Designing a minibinder for an SseB N-terminal domain

An exposed strand edge offers backbone hydrogen bonds, but water satisfies these too, so a binder must pair with it while also covering nearby hydrophobic side chains and accommodating the charges around them. That was the problem posed by the SseB protein N-terminal domain-containing protein from Gimesia panareensis. All structures and binding effects described here were predicted by computation, and none was measured in a laboratory.

The target sequence, possibly a single domain of the protein: MTLNEVLAKYKDSPVGVSIVPMTRALENIEVYIPVLEAPSPETRKVTLKISKDKRGLSWAYFYTDRKEFSSAFPEGSKYVATPFKDAFNIIKSDSTFGGIFINRSPEMMYLIPKEVFDQVSETLDDKK

The starting 64-residue minibinder: SEEEELDANMTVEQLIDVMMHEPDWRKKLYRWYKKHLGDPSDTVTFEVSEEDGGGLLRKVYYAN

Below, target residues are identified as such, and all others belong to the binder. In the starting model, the binder's first strand paired with the target from Val46 to Ile50, while its second and third helices lay against a surface including target Val15, Phe101, Met109 and Leu111. In each round, a script made substitutions in the incumbent, the best design so far, and the variant was compared with it.

Round 1 tried Arg26Lys/Phe46Met, which left predicted stability about the same. In the third helix, Lys26 hydrogen-bonded to the backbone of target Glu107, where arginine had used that of Met109. On the first strand, Met46 kept the backbone pairing and most of phenylalanine's packing, including target Leu48, Ile90 and Phe97. Both replacements preserved the general chemistry, which may explain the tolerance. The starting design remained the incumbent.

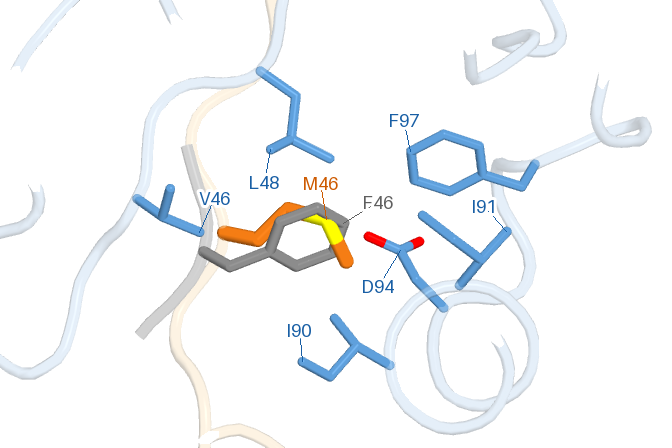
Phe46Met among target Leu48, Ile90, Ile91 and Phe97, with the old side chain gray, the new one orange and target residues blue. Here and below, any dashes link polar atoms that lie close in one sampled model; the text counts only contacts that most of the models share.

Round 2, Val12Pro/Ile16Val/Asp42Ala, also made no clear difference to the modelled stability. In the second helix, Pro12 only grazed target Asp53, against which valine had rested, while Val16 still reached target Pro113 and Glu115. Ala42 retained the strand's hydrogen bonding to target Ile50, a backbone interaction that needs no carboxylate. The substitutions were set aside.

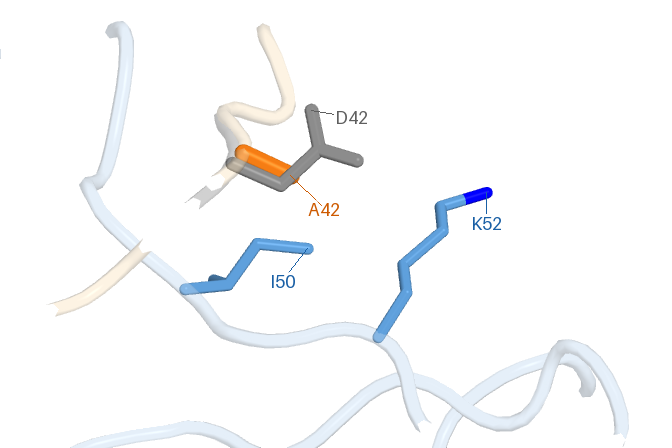
Asp42Ala beside target Ile50 and Lys52.

In round 3, His36Gln was predicted to stabilize the complex. The histidine, in the third helix, had made no persistent contact, whereas glutamine's flexible amide hydrogen-bonded to target Lys54. In the following loop, Gly38 took over from Leu37 in bonding to target Tyr61, and Asp39 gained a salt bridge to target Arg104. Ser41 also bonded to target Ser51, so the benefit may have come from the whole segment settling. This variant became the incumbent.

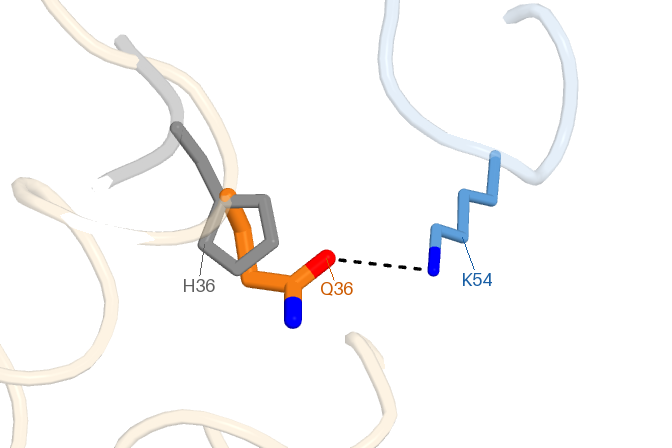
His36Gln near target Lys54.

Val60Ala, in round 4, was predicted to stabilize the complex further. Valine, in the loop before the second strand, had touched target Ala38 and Lys78, and alanine kept only the former. However, Gly55 gained a hydrogen bond to target Thr82, Arg58 gained one to the backbone of target Ala81, and Leu56 reached target Leu48. Removing the branched side chain plausibly let the loop sit closer. Ala60 was carried forward.

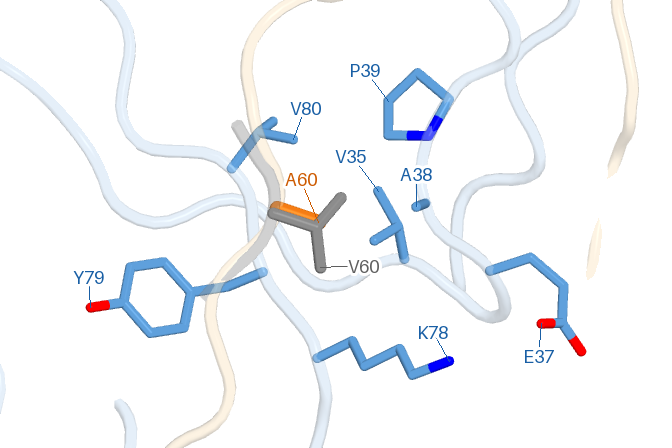
Val60Ala with target Ala38, Lys78 and Val80.

Predicted stability was essentially unchanged by Asp39Glu in round 5. The longer acid preserved the salt bridge to target Arg104, the backbone hydrogen bond to target Ser51 and the contact with target Ala72. The loop apparently had room for an extra methylene, but the incumbent kept its aspartate.

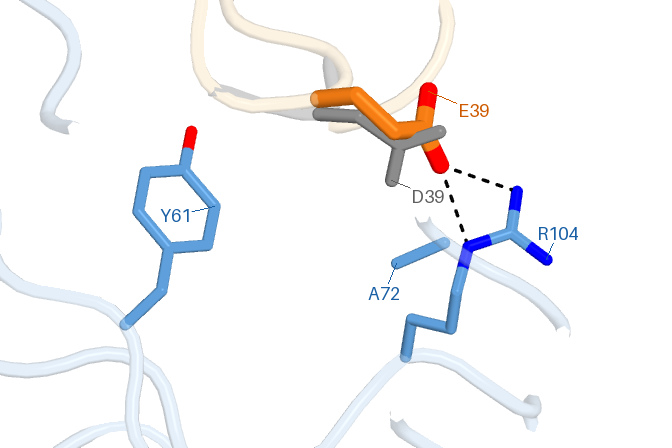
Asp39Glu with target Tyr61, Ala72 and Arg104.

Round 6 introduced Arg58Pro, and the prediction was a destabilized complex. From its loop, arginine had formed a salt bridge with target Glu30, hydrogen-bonded to the backbone of target Ala81 and lain against target Thr82. Proline touched only target Val80. With neither a charge nor a hydrogen-bond donor, it could not replace those polar links, which probably explained the loss. It was discarded.

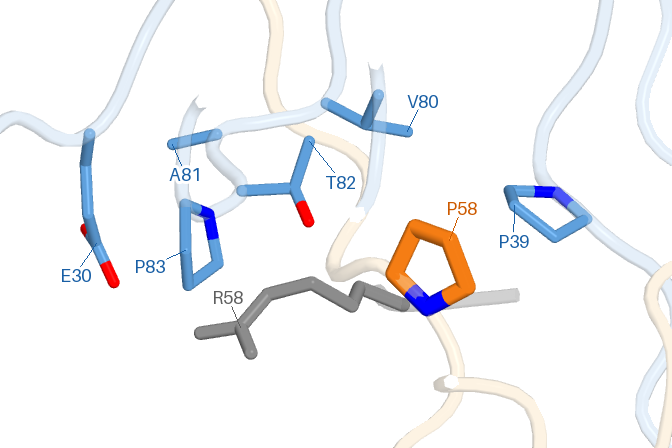
Arg58Pro with target Glu30, Val80, Ala81 and Thr82.

Asp39Pro followed in round 7 and was predicted to destabilize the complex. Proline made only glancing contact with target Ala72, giving up both the salt bridge to target Arg104 and the backbone bond to target Ser51. Since glutamate had preserved these and been tolerated, the position seemed to favor an acid on an ordinary backbone. Asp39 stayed.

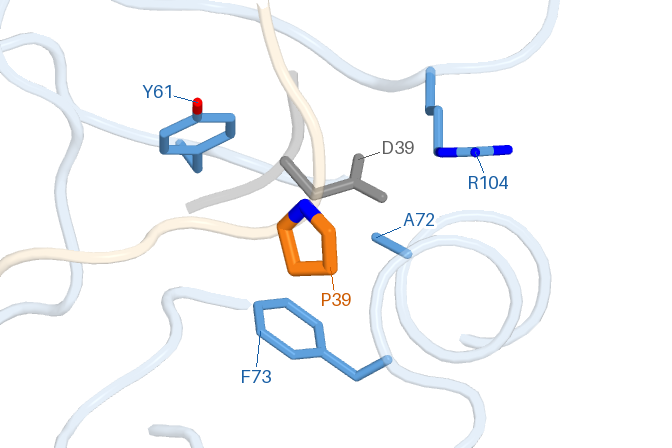
Asp39Pro with target Ala72, Phe73 and Arg104.

In round 8, Pro40Val was predicted to destabilize the complex severely. Valine touched the same target residues as proline, Lys49, Ile50, Tyr61 and Phe73, so its own contacts did not explain the result. Next to it, though, Gly38 lost its hydrogen bond to target Tyr61 and Asp39 lost its salt bridge. The proline ring may have held the loop in shape between helix and strand, and the incumbent retained it.

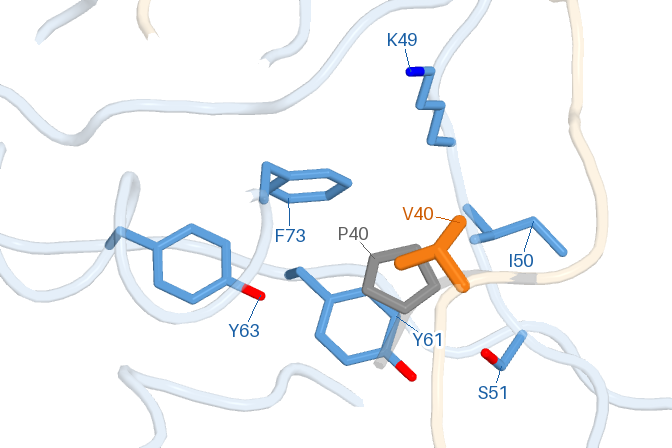
Pro40Val among target Lys49, Ile50, Tyr61 and Phe73.

Round 9 combined Met19Ala/Thr43Ser/Tyr62Trp, together predicted to stabilize the complex. Ala19, in the second helix, kept its backbone bond to target Val15 but shed methionine's packing on target Val15 and Leu111. Trp25 now reached that leucine, and Met20 gained a backbone bond to target Gly16. On the first strand, Ser43 only brushed target Leu36 and Thr47, where threonine had packed. On the second, Trp62 still covered target Gly76, Ser77 and Lys78 but lacked tyrosine's bond to the backbone of target Glu75. Gln36 also lost its bond to target Lys54. Closer seating of the helices may have outweighed these losses, though no single substitution could be credited. All three entered the incumbent.

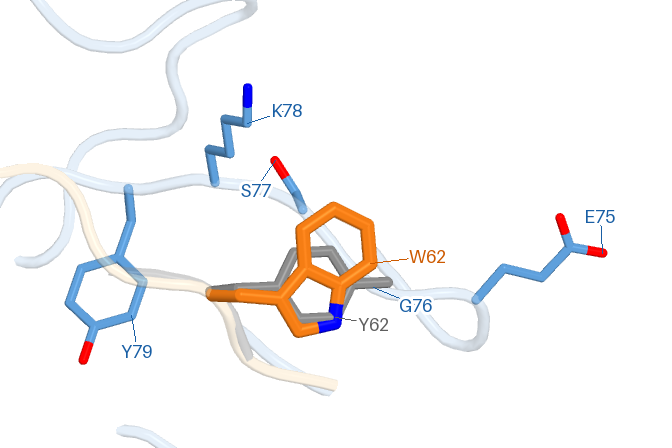
Tyr62Trp along target Glu75, Gly76, Ser77 and Lys78.

For Asp39Leu/Ser43Thr/Asp52Lys in round 10, the computed effect was destabilizing. Leu39 rested on target Ala72 and Phe73 but lacked the links to target Arg104 and Ser51. Thr43 restored packing on target Leu36 and Thr47, while Lys52, in the loop after the first strand, lost aspartate's contact with target Ile90. Removing either acid could have been responsible, and the set was dropped.

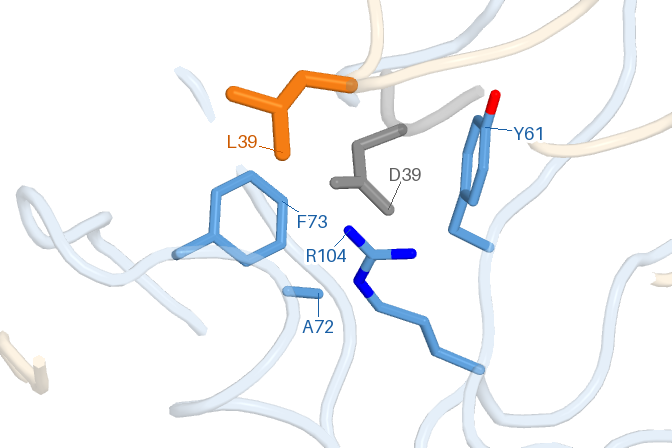
Asp39Leu with target Ala72, Phe73 and Arg104.

Round 11 paired Met20Glu/Asp39Glu, which was predicted to destabilize the complex greatly. Met20 had packed against target Val15 and Val116 and bonded to the backbone of target Gly16, but glutamate merely skimmed target Pro14 and Val15. Glu39 this time lost the salt bridge to target Arg104. Because Asp39Glu alone had been tolerated in an earlier incumbent, the likelier cause was a charge placed on the hydrophobic patch, although Met20Glu was not tested alone. Neither was kept.

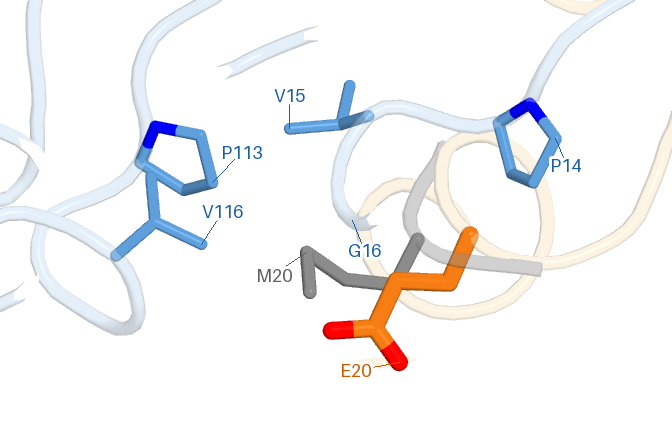
Met20Glu with target Pro14, Val15, Gly16 and Val116.

Round 12 tested Asp52Lys by itself, and it was predicted to destabilize the complex strongly. Lysine again made no lasting contact, where aspartate had touched target Ile90. Farther away, Met20 lost its bond to target Gly16 and Leu29 left target Leu111. The charge reversal may have disturbed the loop and shifted the binder, but the contacts explained neither the size of the effect nor why round 10 had suffered less. The incumbent stood.

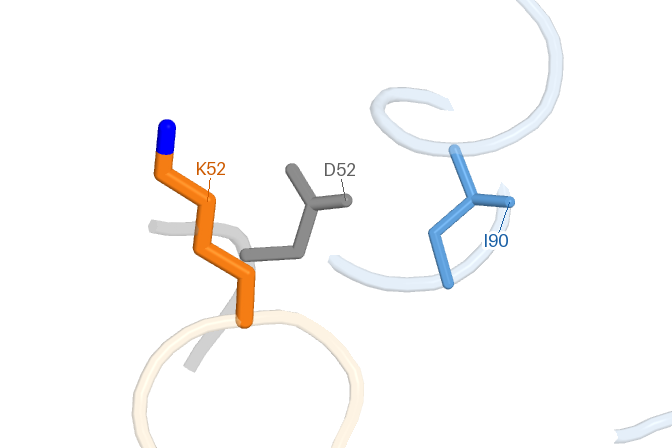
Asp52Lys near target Ile90.

With Leu57Phe in round 13, the complex was predicted to be destabilized. Both side chains lay against target Arg44, but with phenylalanine in this loop, Val48 lost a hydrogen bond to that arginine, Glu47 stopped touching it, and Leu56 withdrew from target Leu48. The larger, rigid ring probably crowded its neighbors, and it was not adopted.

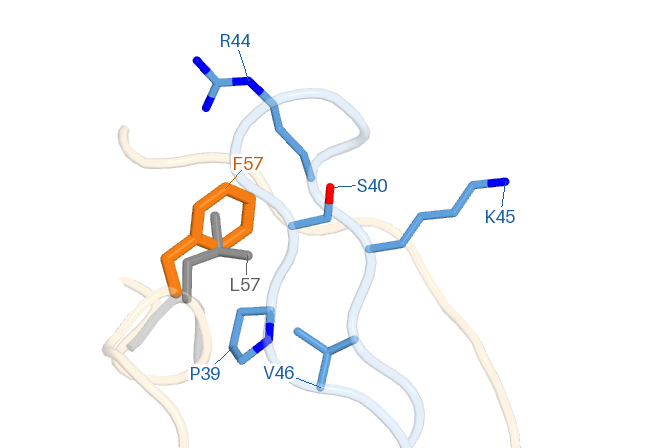
Leu57Phe with target Arg44, Lys45 and Val46.

Tyr33Asp, the substitution in round 14, was predicted to destabilize the complex. From the third helix, tyrosine had packed against target Tyr61, Phe101, Arg104 and Met109. Aspartate formed a salt bridge with that arginine and still touched the methionine, but reached neither aromatic ring. The new ion pair apparently could not repay the lost hydrophobic burial, and the variant was discarded.

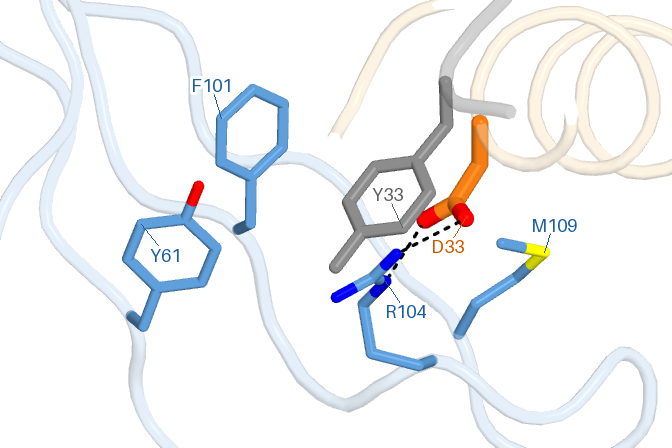
Tyr33Asp among target Tyr61, Phe101, Arg104 and Met109.

Round 15 brought Tyr33Trp/Trp62Tyr and a predicted stabilization of the complex. Trp33 kept an aromatic face against target Phe101, Arg104 and Met109, though it no longer touched target Tyr61. The restored Tyr62 recovered its hydrogen bond to the backbone of target Glu75, and Arg58 regained its links to target Glu30 and Ala81. Either substitution could have supplied the gain, but tryptophan at 62 was evidently dispensable. The pair went into the incumbent.

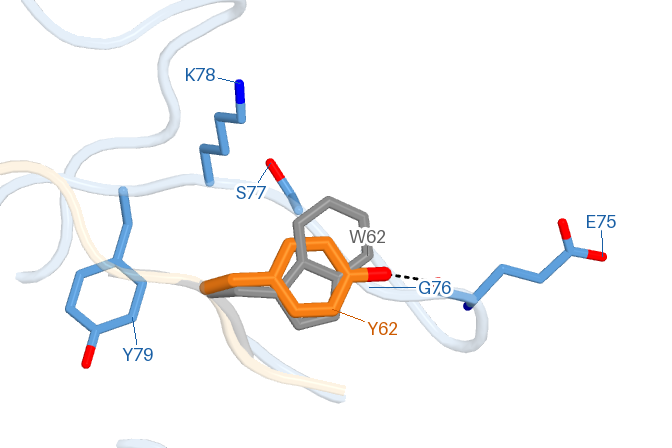
Trp62Tyr along target Glu75, Gly76, Ser77 and Lys78.

In round 16, Gln36Ser/Tyr62Asn was predicted to destabilize the complex sharply. Gln36 had by then only fleeting contact with target Lys54, and serine had no stable partner. Asn62 gave up the bond to target Glu75 and the ring's packing along target Gly76, Ser77 and Lys78, while Ala63 lost contact with target Arg66. Losing the aromatic ring seemed the likelier cause, although the two effects were not separated. Both substitutions were dropped.

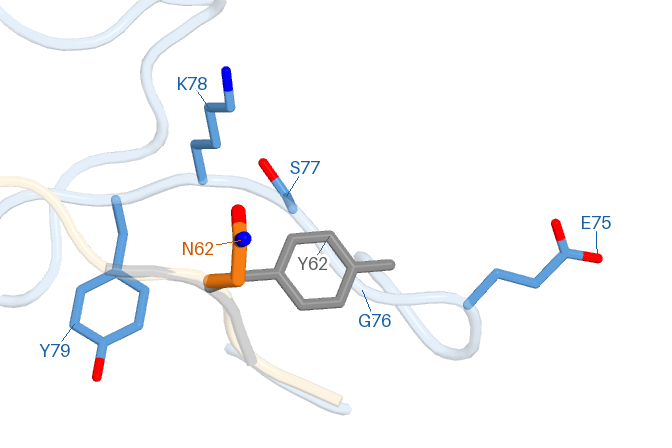
Tyr62Asn with target Glu75, Ser77, Lys78 and Tyr79.

The best design overall was the round 15 incumbent, which differed from the start by Met19Ala/Tyr33Trp/His36Gln/Thr43Ser/Val60Ala. Its complex was predicted to be far more stable than the starting one, and its interface was modelled with confidence.

Its sequence: SEEEELDANMTVEQLIDVAMHEPDWRKKLYRWWKKQLGDPSDSVTFEVSEEDGGGLLRKAYYAN

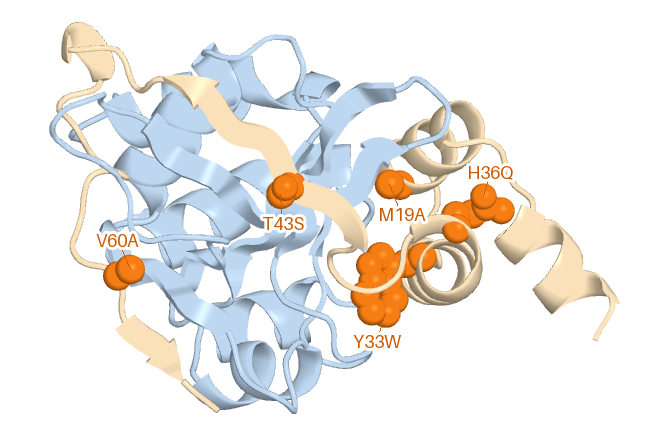
The whole final complex, with the target pale blue, the binder pale orange and side chains that differ from the start as orange spheres.

For this target, the predictions favored backbone pairing at two edges, with binder residues 41 to 48 along target Arg44 to Ile50, and binder Tyr61 and Ala63 against target Tyr79 and Ser77. Around that framework, they favored hydrophobic side chains at binder position 20, facing target Val15 and Val116, and at 46, facing target Leu48, Ile90 and Phe97. Aromatic rings suited position 33, against target Phe101 and Met109, and position 62, along target Gly76 to Lys78.

In and beside the binder's loops, the predictions favored glutamine at 36, an acid at 39 for target Arg104, proline at 40, aspartate at 52, leucine at 57, arginine at 58 for target Glu30, and a small residue at 60. Alanine at 19 and serine at 43 were supported only as part of a group. The predictions argued against acids on the hydrophobic patches, a small polar residue at 62, lysine at 52, extra bulk at 57, and proline at 39 or 58, where it removed polar links to the target.